A tyrosine stands out from the sheet of LprB, a putative lipoprotein of Mycobacterium bovis, in a site that also includes a cluster of glutamates, a hydrophobic loop and a helix. Variants of a 92-residue minibinder were compared against this surface. All structures and binding effects described here were computed, not measured.

Target sequence: CSDSGDNKPGATIPSTPANAEGRHGPFFPQCGGVSDQTVTELTRVTGLVNTAKNSVGCQWLAGGGILGPHFSFSWYRGSPIGRERKTEELSRASVEDINIDGHSGFIAIGNEPSLGDSLCEVGIQFSDDFIEWSVSFSQKPFPPPCDIAKELTRQSIANSK

Starting binder: MVKLLNILKVMAPDAYDGKPKRSNLLIVEIEGETYLGYVPQEVDLDKPPPISVFRYFSDGNMKPLKPSDKYYDDVRNSVVKFLDKLKKKLNQ

Predicted structure:
Amino acid sequence: CSDSGDNKPGATIPSTPANAEGRHGPFFPQCGGVSDQTVTELTRVTGLVNTAKNSVGCQWLAGGGILGPHFSFSWYRGSPIGRERKTEELSRASVEDINIDGHSGFIAIGNEPSLGDSLCEVGIQFSDDFIEWSVSFSQKPFPPPCDIAKELTRQSIANSK
Amino acid sequence: MVKLLNILKVMAPDAYDGKPKRSNLLIVEIEGETYLGYVPQEVDLDKPPPISVFRYFSDGNMKPLKPSDKYYDDVRNSVVKFLDKLKKKLNQ
């Protein structure tokens, strides 16, 4: 019963379904449906501050420090994942294909000589949209960042509509 | 003398309109001090990029740099070099 019609006369401006820029994936709730508590539990970083929460994503910092632990969810609507993948290839130690719950994307690892593989980013494509979880630690010890990024991504996919 | 230490995905206030934007944050070290260069992730690569530059202090404070400030051009150029590489990669 979602067909309560739009009765505006003359609203016949054609949609162009063959134009790929109009093809969107599912709806993602704010922060990909992931709570502050879940981010804290998975990352084991206490004192996180949600420093951005809006229609394009969410960001968590420890004590507000941009160079400390840094976690984010991003929802790119109408933006092809390929540009982000190429950005990762310029800045990360590795970028590989990944499939999560049947959805294709990339997983990228950032390496710091003093920390090892302290950063992991997972991007997953949905038609002309994609989401991205970024998990970055600034000091040892830390849980495996890619395990966290993959789990956050799985939860966001499960929360999508 | 100009070292690019890292690139992060951040949401920071846009220097032009003050609204949060998804940005690439380049962390640059010059003479032992930390500087930050911000550019929107979805910037038009065929136009002059809207780059914001900050000095980062060990207490966590950040101060914006003006074009006349020392090292402004060095930090801005690091961002431009990153964008040039991205543009070339997209055109392959």

In the starting model, the binder's first two strands lay against the target's sheet and its I66–L67 loop. A binder loop spanning residues 41 to 45 met target Y76 and R83, and the binder's helix rested on the target's. Each trial mutated the best variant so far, called the working design.

## Trial 1: P20H and V43D

P20H with V43D made no predicted difference to complex formation. Binder P20, on the second strand, had only grazed target N54, whereas histidine lay against target A52 and formed a backbone hydrogen bond with N54. Loop residue 43 bonded to target R83 through its backbone, which may explain why aspartate could stand in for valine. Neither mutation was kept.

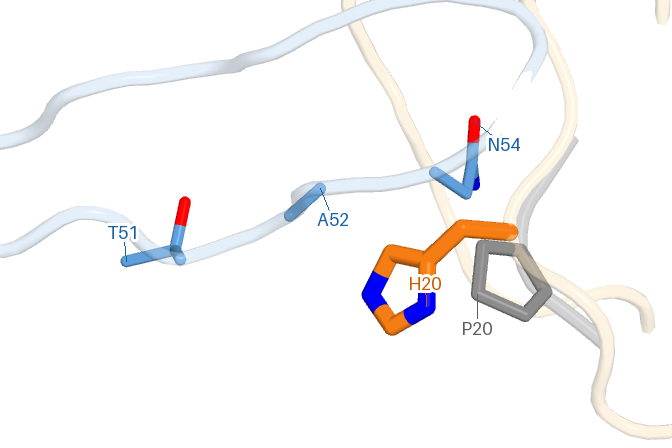
P20H beside target T51, A52 and N54, with the old side chain in gray, the new in orange and target residues in blue. Each close-up shows one of several predicted models, with close polar atoms joined by dashes; the discussion ignores those that don't recur across predictions.

## Trial 2: K9S

Were K9S adopted, the prediction ran, the target would be held more weakly. From the first strand, lysine had formed salt bridges with target E84 and E88 and touched E121. Serine offered only a hydrogen bond to target Y76, and neighbouring binder V10 lost its contacts with target I66 and H70. A short, neutral side chain probably left the acidic cluster without a partner, and lysine stayed.

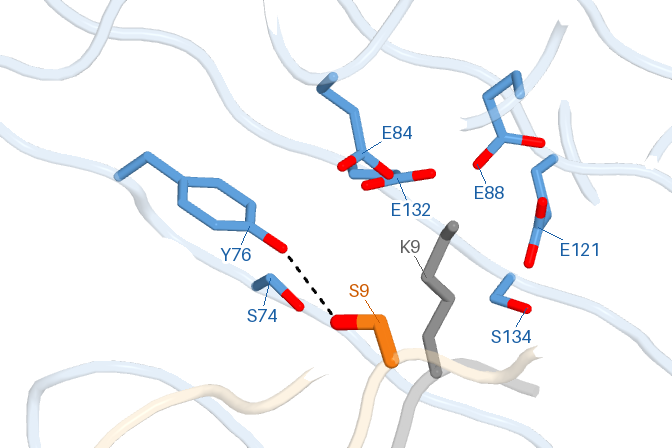
K9S among target residues including Y76, E84, E88 and E121.

## Trial 3: N6S and E42G

With N6S and E42G present, the binder's modelled hold stayed about the same. The first-strand hydrogen bond from binder N6 to target E112 disappeared, as did the loop's bond from E42 to target S79, and glycine merely brushed target R83. Both bonds appeared dispensable, but the mutations were not retained.

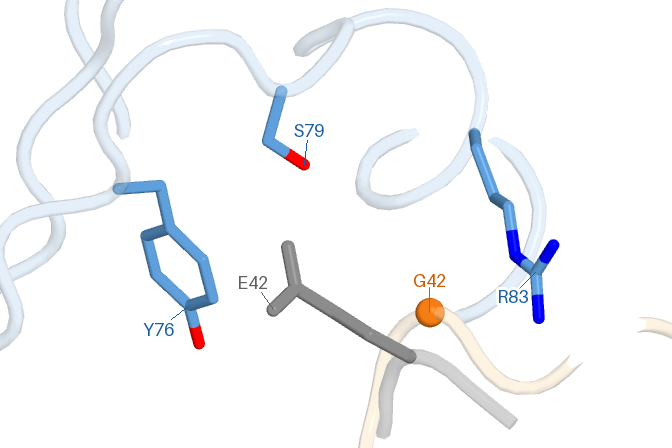
E42G near target Y76, S79 and R83.

## Trial 4: K9H and Y56F

In the K9H, Y56F mutant, predicted binding was diminished. Histidine hydrogen-bonded to target E84, E88 and E132 but lacked lysine's salt bridges. On the fourth strand, phenylalanine preserved tyrosine's contacts with target I66 and L67. Because histidine is mostly uncharged at neutral pH, lost charge was the likelier cause, consistent with K9S, although the pair was not separated. Both were discarded.

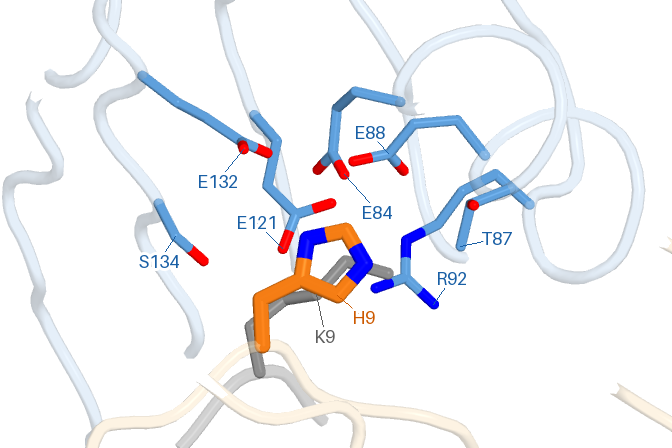
K9H among target residues including E84, E88, E121 and E132.

## Trial 5: I7V

The computed consequence of I7V for complex formation was a gain. Valine, like isoleucine, sat against target S91 and made a backbone hydrogen bond to R92. Elsewhere, binder K9 reached target S134 and binder R22 reached target S74. Trimming a carbon while keeping a strand-favouring branched side chain may have let the strand settle, but the residue's own contacts did not explain the gain. I7V entered the working design.

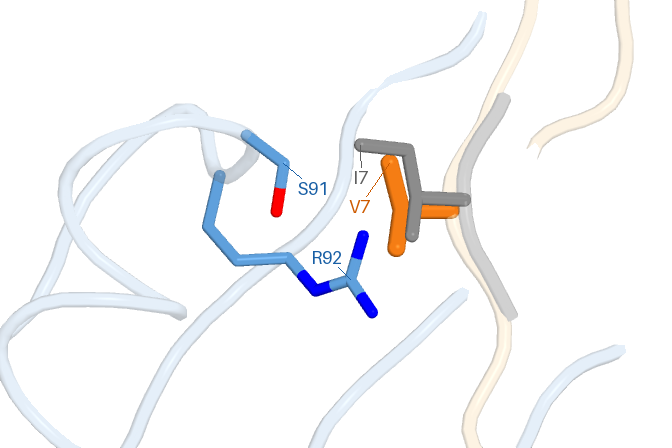
I7V beside target S91 and R92.

## Trial 6: I27V and Q41S

Were I27V and Q41S adopted, the target was expected to be held more tightly. Second-strand residue 27 still touched target L67. In the loop, serine exchanged glutamine's hydrogen bond to target E84 for one to Y76, while keeping the backbone bond to R83. Binder L36 also met target L67, and binder Y56 bonded to the backbone of target G64. Smaller side chains may have allowed a closer fit, though neither could be credited alone. Both were carried forward.

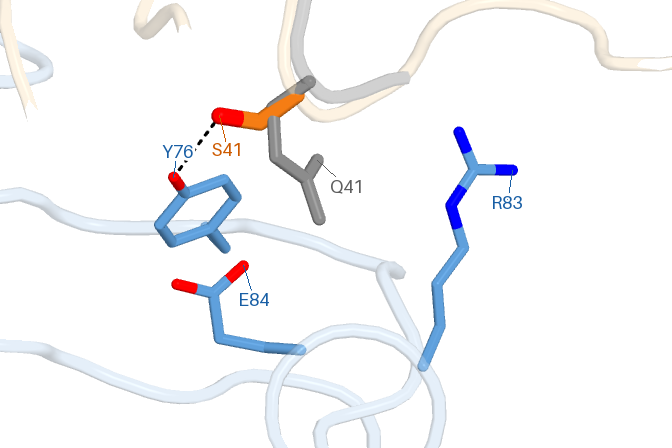
Q41S with target Y76, R83 and E84.

## Trial 7: K89L

With K89L in place, the predicted hold was essentially unchanged. On the binder's helix, lysine had lain along target K86, E89 and L90, forming a salt bridge with E89. Leucine gave up E89 but retained the other neighbours, suggesting that nonpolar contact could suffice here. The working design kept lysine.

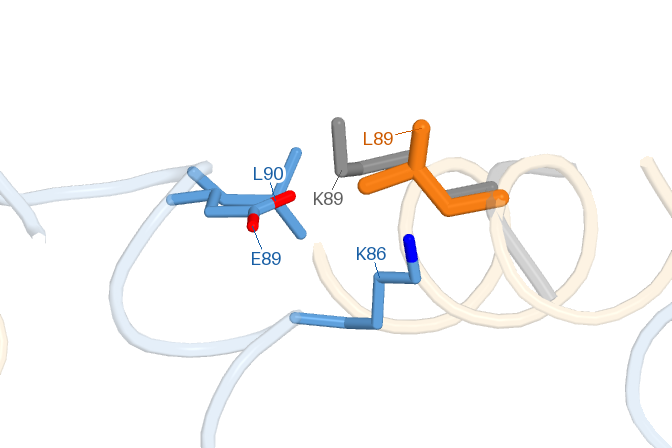
K89L facing target K86, E89 and L90.

## Trial 8: E42L and L45E

The E42L, L45E mutant showed greatly diminished binding in the prediction. Leucine at 42 lost glutamate's contact with target Y76 and its hydrogen bond to S79. Binder L45 had rested against target R83, whereas glutamate found no stable partner despite its complementary charge. Since position 42 had tolerated glycine, losing L45 was the more plausible cause, though a penalty from L42 could not be excluded. Neither was kept.

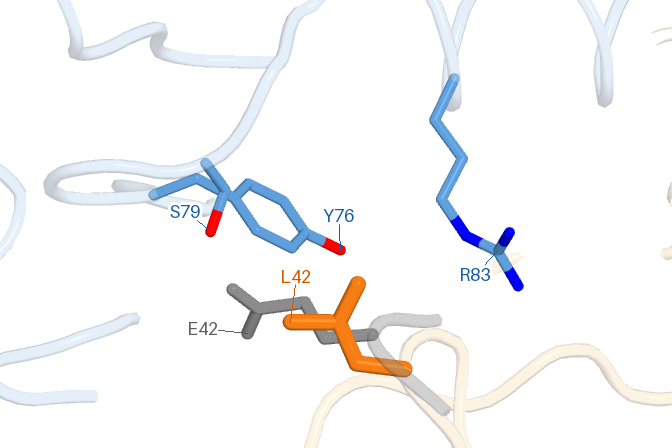
E42L near target Y76, S79 and R83.

## Trial 9: S41W and V43E

For complex formation, S41W with V43E meant a predicted loss. Tryptophan spread across target Y76, R83, E84 and F130, replacing serine's hydrogen bond to Y76 with one to E84. Residue 43 retained its backbone bond to target R83. However, binder K9 lost target S72 and S134, and binder V10 lost target H70, so added bulk in the loop may have shifted the first strand. The pair was set aside.

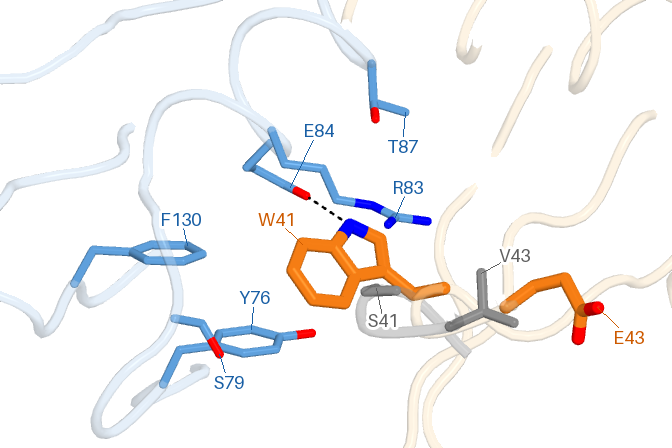
S41W and V43E with target residues including Y76, R83, E84 and F130.

## Trial 10: V43F

Were V43F adopted, the modelled grip on the target would weaken. Phenylalanine kept valine's backbone bond to target R83 and, with binder E42, engaged target S15, outside the main site. Meanwhile binder S41 lost both its hydrogen bond and its close contact with target Y76. The large ring seemed to draw the loop from a better position, and valine remained.

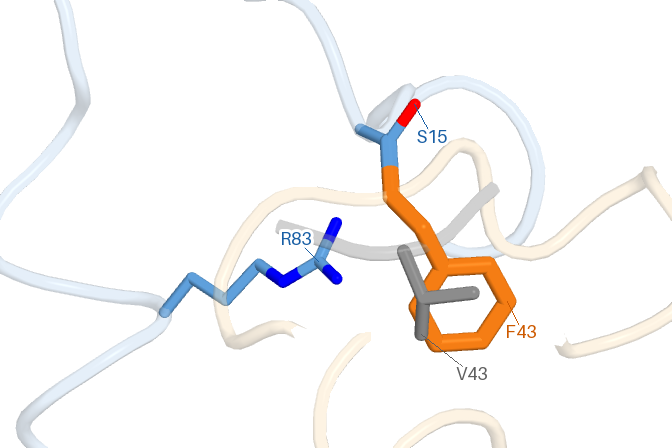
V43F with target S15 and R83.

## Trial 11: N6R and E42D

Given N6R and E42D, the computed hold neither tightened nor loosened appreciably. Arginine turned the hydrogen bond with target E112 into a salt bridge and also bonded to target S136. The shorter aspartate lost target Y76 and S79 and lay near the like charge of target D3. The effects may have cancelled, or both may have been small. Neither mutation was taken up.

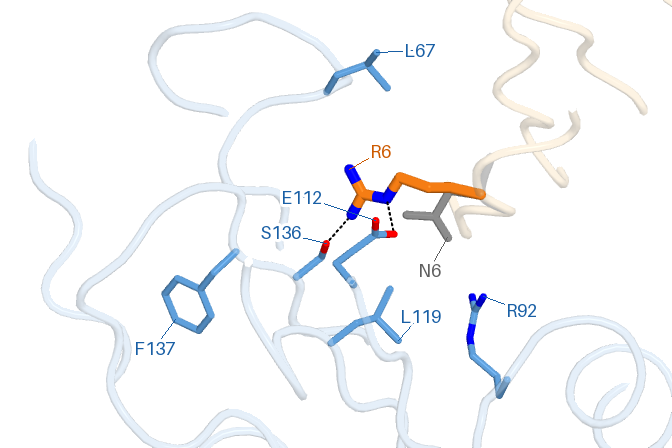
N6R among target residues including R92, E112 and S136.

## Trial 12: M11L and V27M

Predicted binding was slightly diminished in the M11L, V27M mutant. On the first strand, leucine kept methionine's contacts with target A52 and G57 and its backbone bond to Q59, but leaned on C58 in place of Q59. Methionine at 27 still met target L67, while binder L36 lost that contact, perhaps through crowding by the longer side chain. Both were dropped.

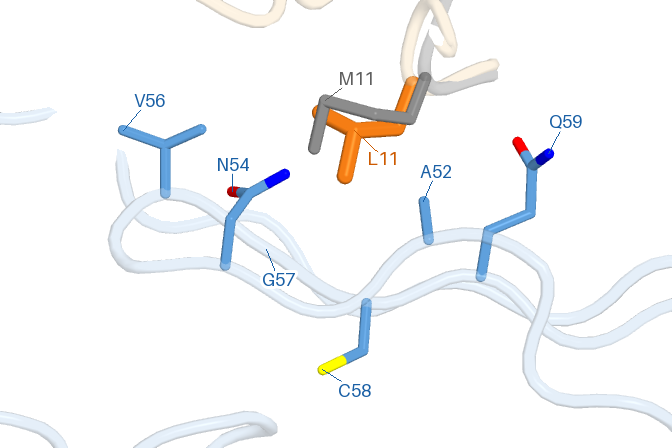
M11L beside target residues including A52, G57, C58 and Q59.

## Trial 13: N6Y and M11L

N6Y with M11L had no clear consequence for modelled complex formation. Tyrosine rested against target E112 without asparagine's hydrogen bond. Leucine covered methionine's patch of target A52, G57 and Q59 and added V56 and C58. Its tolerance here pointed tentatively to V27M as the source of the previous slight loss. The working design was unchanged.

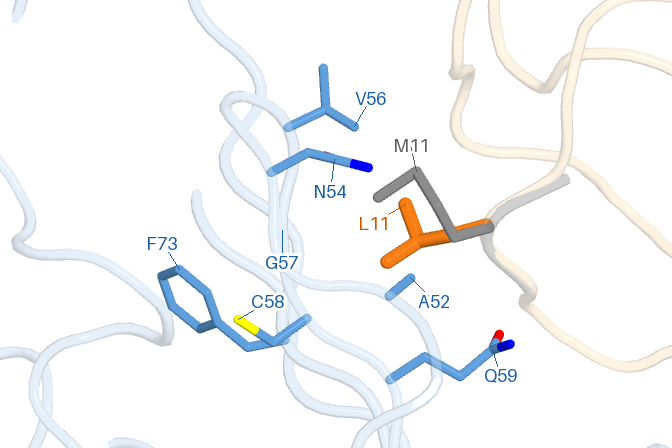
M11L with target residues including A52, V56, Q59 and F73.

## Trial 14: V10T and M11F

Were V10T and M11F adopted, the target was predicted to be held about as tightly. Threonine traded valine's contacts with target I66 and H70 for a hydrogen bond to Q59. Phenylalanine occupied methionine's patch, added target V56 and preserved the backbone bond to Q59. That surface appeared to accept different hydrophobic shapes, but neither mutation was retained.

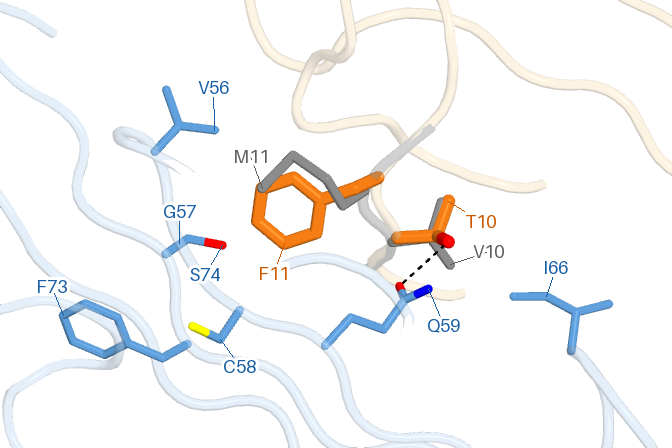
M11F and V10T with target residues including V56, G57, Q59 and I66.

## Trial 15: R22P and E42D

With R22P and E42D present, the predicted hold tightened slightly. On the second strand, proline stayed against target S74 and Y76 but lost arginine's contact with V56 and its hydrogen bond to the W75 backbone. Aspartate gave up target Y76 and S79 and scarcely reached R83. Nearby, binder P20 gained contact with target A52 and a backbone bond to N54, so proline may have fixed a useful local shape, although it was never tested alone. Both mutations joined the working design.

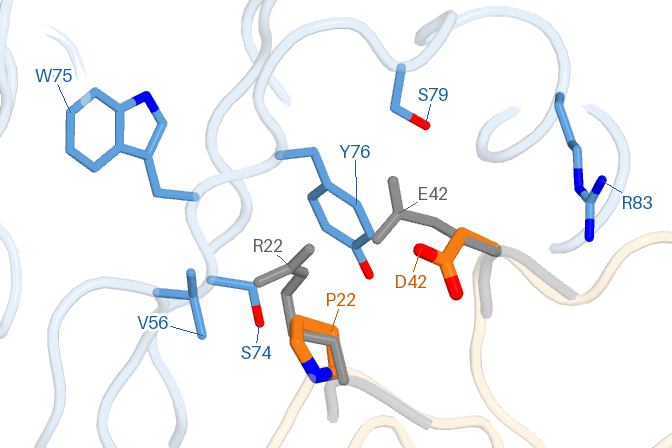
R22P and E42D with target V56, S74, W75, Y76, S79 and R83.

## Trial 16: M11W

In the M11W mutant, computed binding was preserved. Tryptophan retained methionine's contacts, extended to target N54 and S74, and hydrogen-bonded to S74 and the F73 backbone. Binder P20, however, lost target A52 and N54. The indole may simply have taken over surface that the binder already used, and methionine was kept.

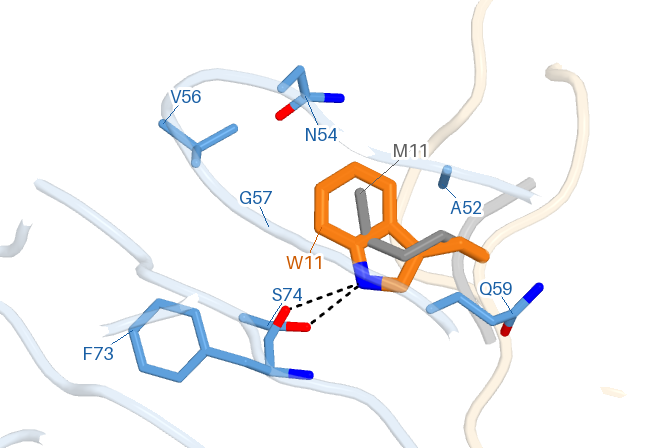
M11W among target residues including A52, N54, F73 and S74.

## Trial 17: D42E and Y56T

D42E with Y56T left predicted complex formation much as it was. Glutamate recovered the contact with target Y76 and the hydrogen bond to S79. Threonine still touched target L67 but lost tyrosine's reach to I66 and the G64 backbone. The contacts could not distinguish compensation from indifference, and neither mutation was adopted.

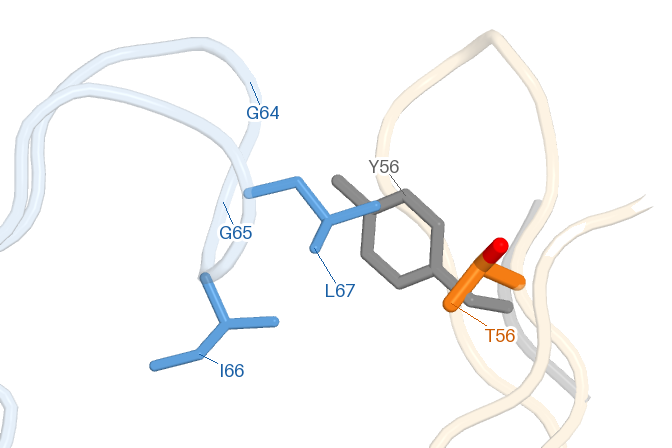
Y56T beside target G64, G65, I66 and L67.

## The final design and the preferences of LprB

The best variant was that of trial 15, carrying I7V, R22P, I27V, Q41S and E42D. It was predicted to bind far better than the starting design, and its interface was modelled with confidence.

Final binder: MVKLLNVLKVMAPDAYDGKPKPSNLLVVEIEGETYLGYVPSDVDLDKPPPISVFRYFSDGNMKPLKPSDKYYDDVRNSVVKFLDKLKKKLNQ

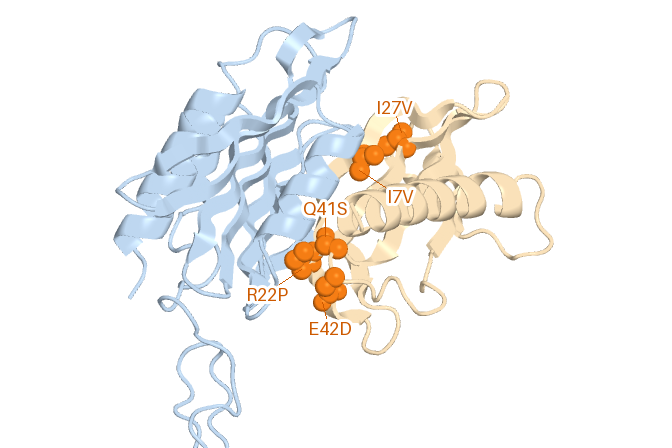
The final complex, with the target in pale blue, the binder in pale orange and side chains differing from the start as orange spheres.

The predictions favoured a first strand attached by backbone hydrogen bonds, with a compact valine at binder position 7, lysine at 9 and a hydrophobic residue at 11. Lysine faced the target's glutamates, finally pairing with E84, and both variants lacking it fared worse. At 11, aromatic rings offered no predicted advantage over methionine. Binder V10, L25, V27, L36, Y56 and M62 supplied largely nonpolar cover for target I66 and L67, although threonine was tolerated at 10 and 56.

Around target Y76 and R83, the favoured combination was proline at binder position 22, a small serine at 41, valine at 43 and leucine at 45. Binder F82, K85, L86, K89 and L90 met the target's helix, but only 89 was varied, and its charge appeared optional. Binder positions 6 and 42 accepted several side chains. The predictions argued against removing the positive charge at 9, placing large aromatics at 41 or 43 and, most strongly, combining leucine at 42 with glutamate at 45.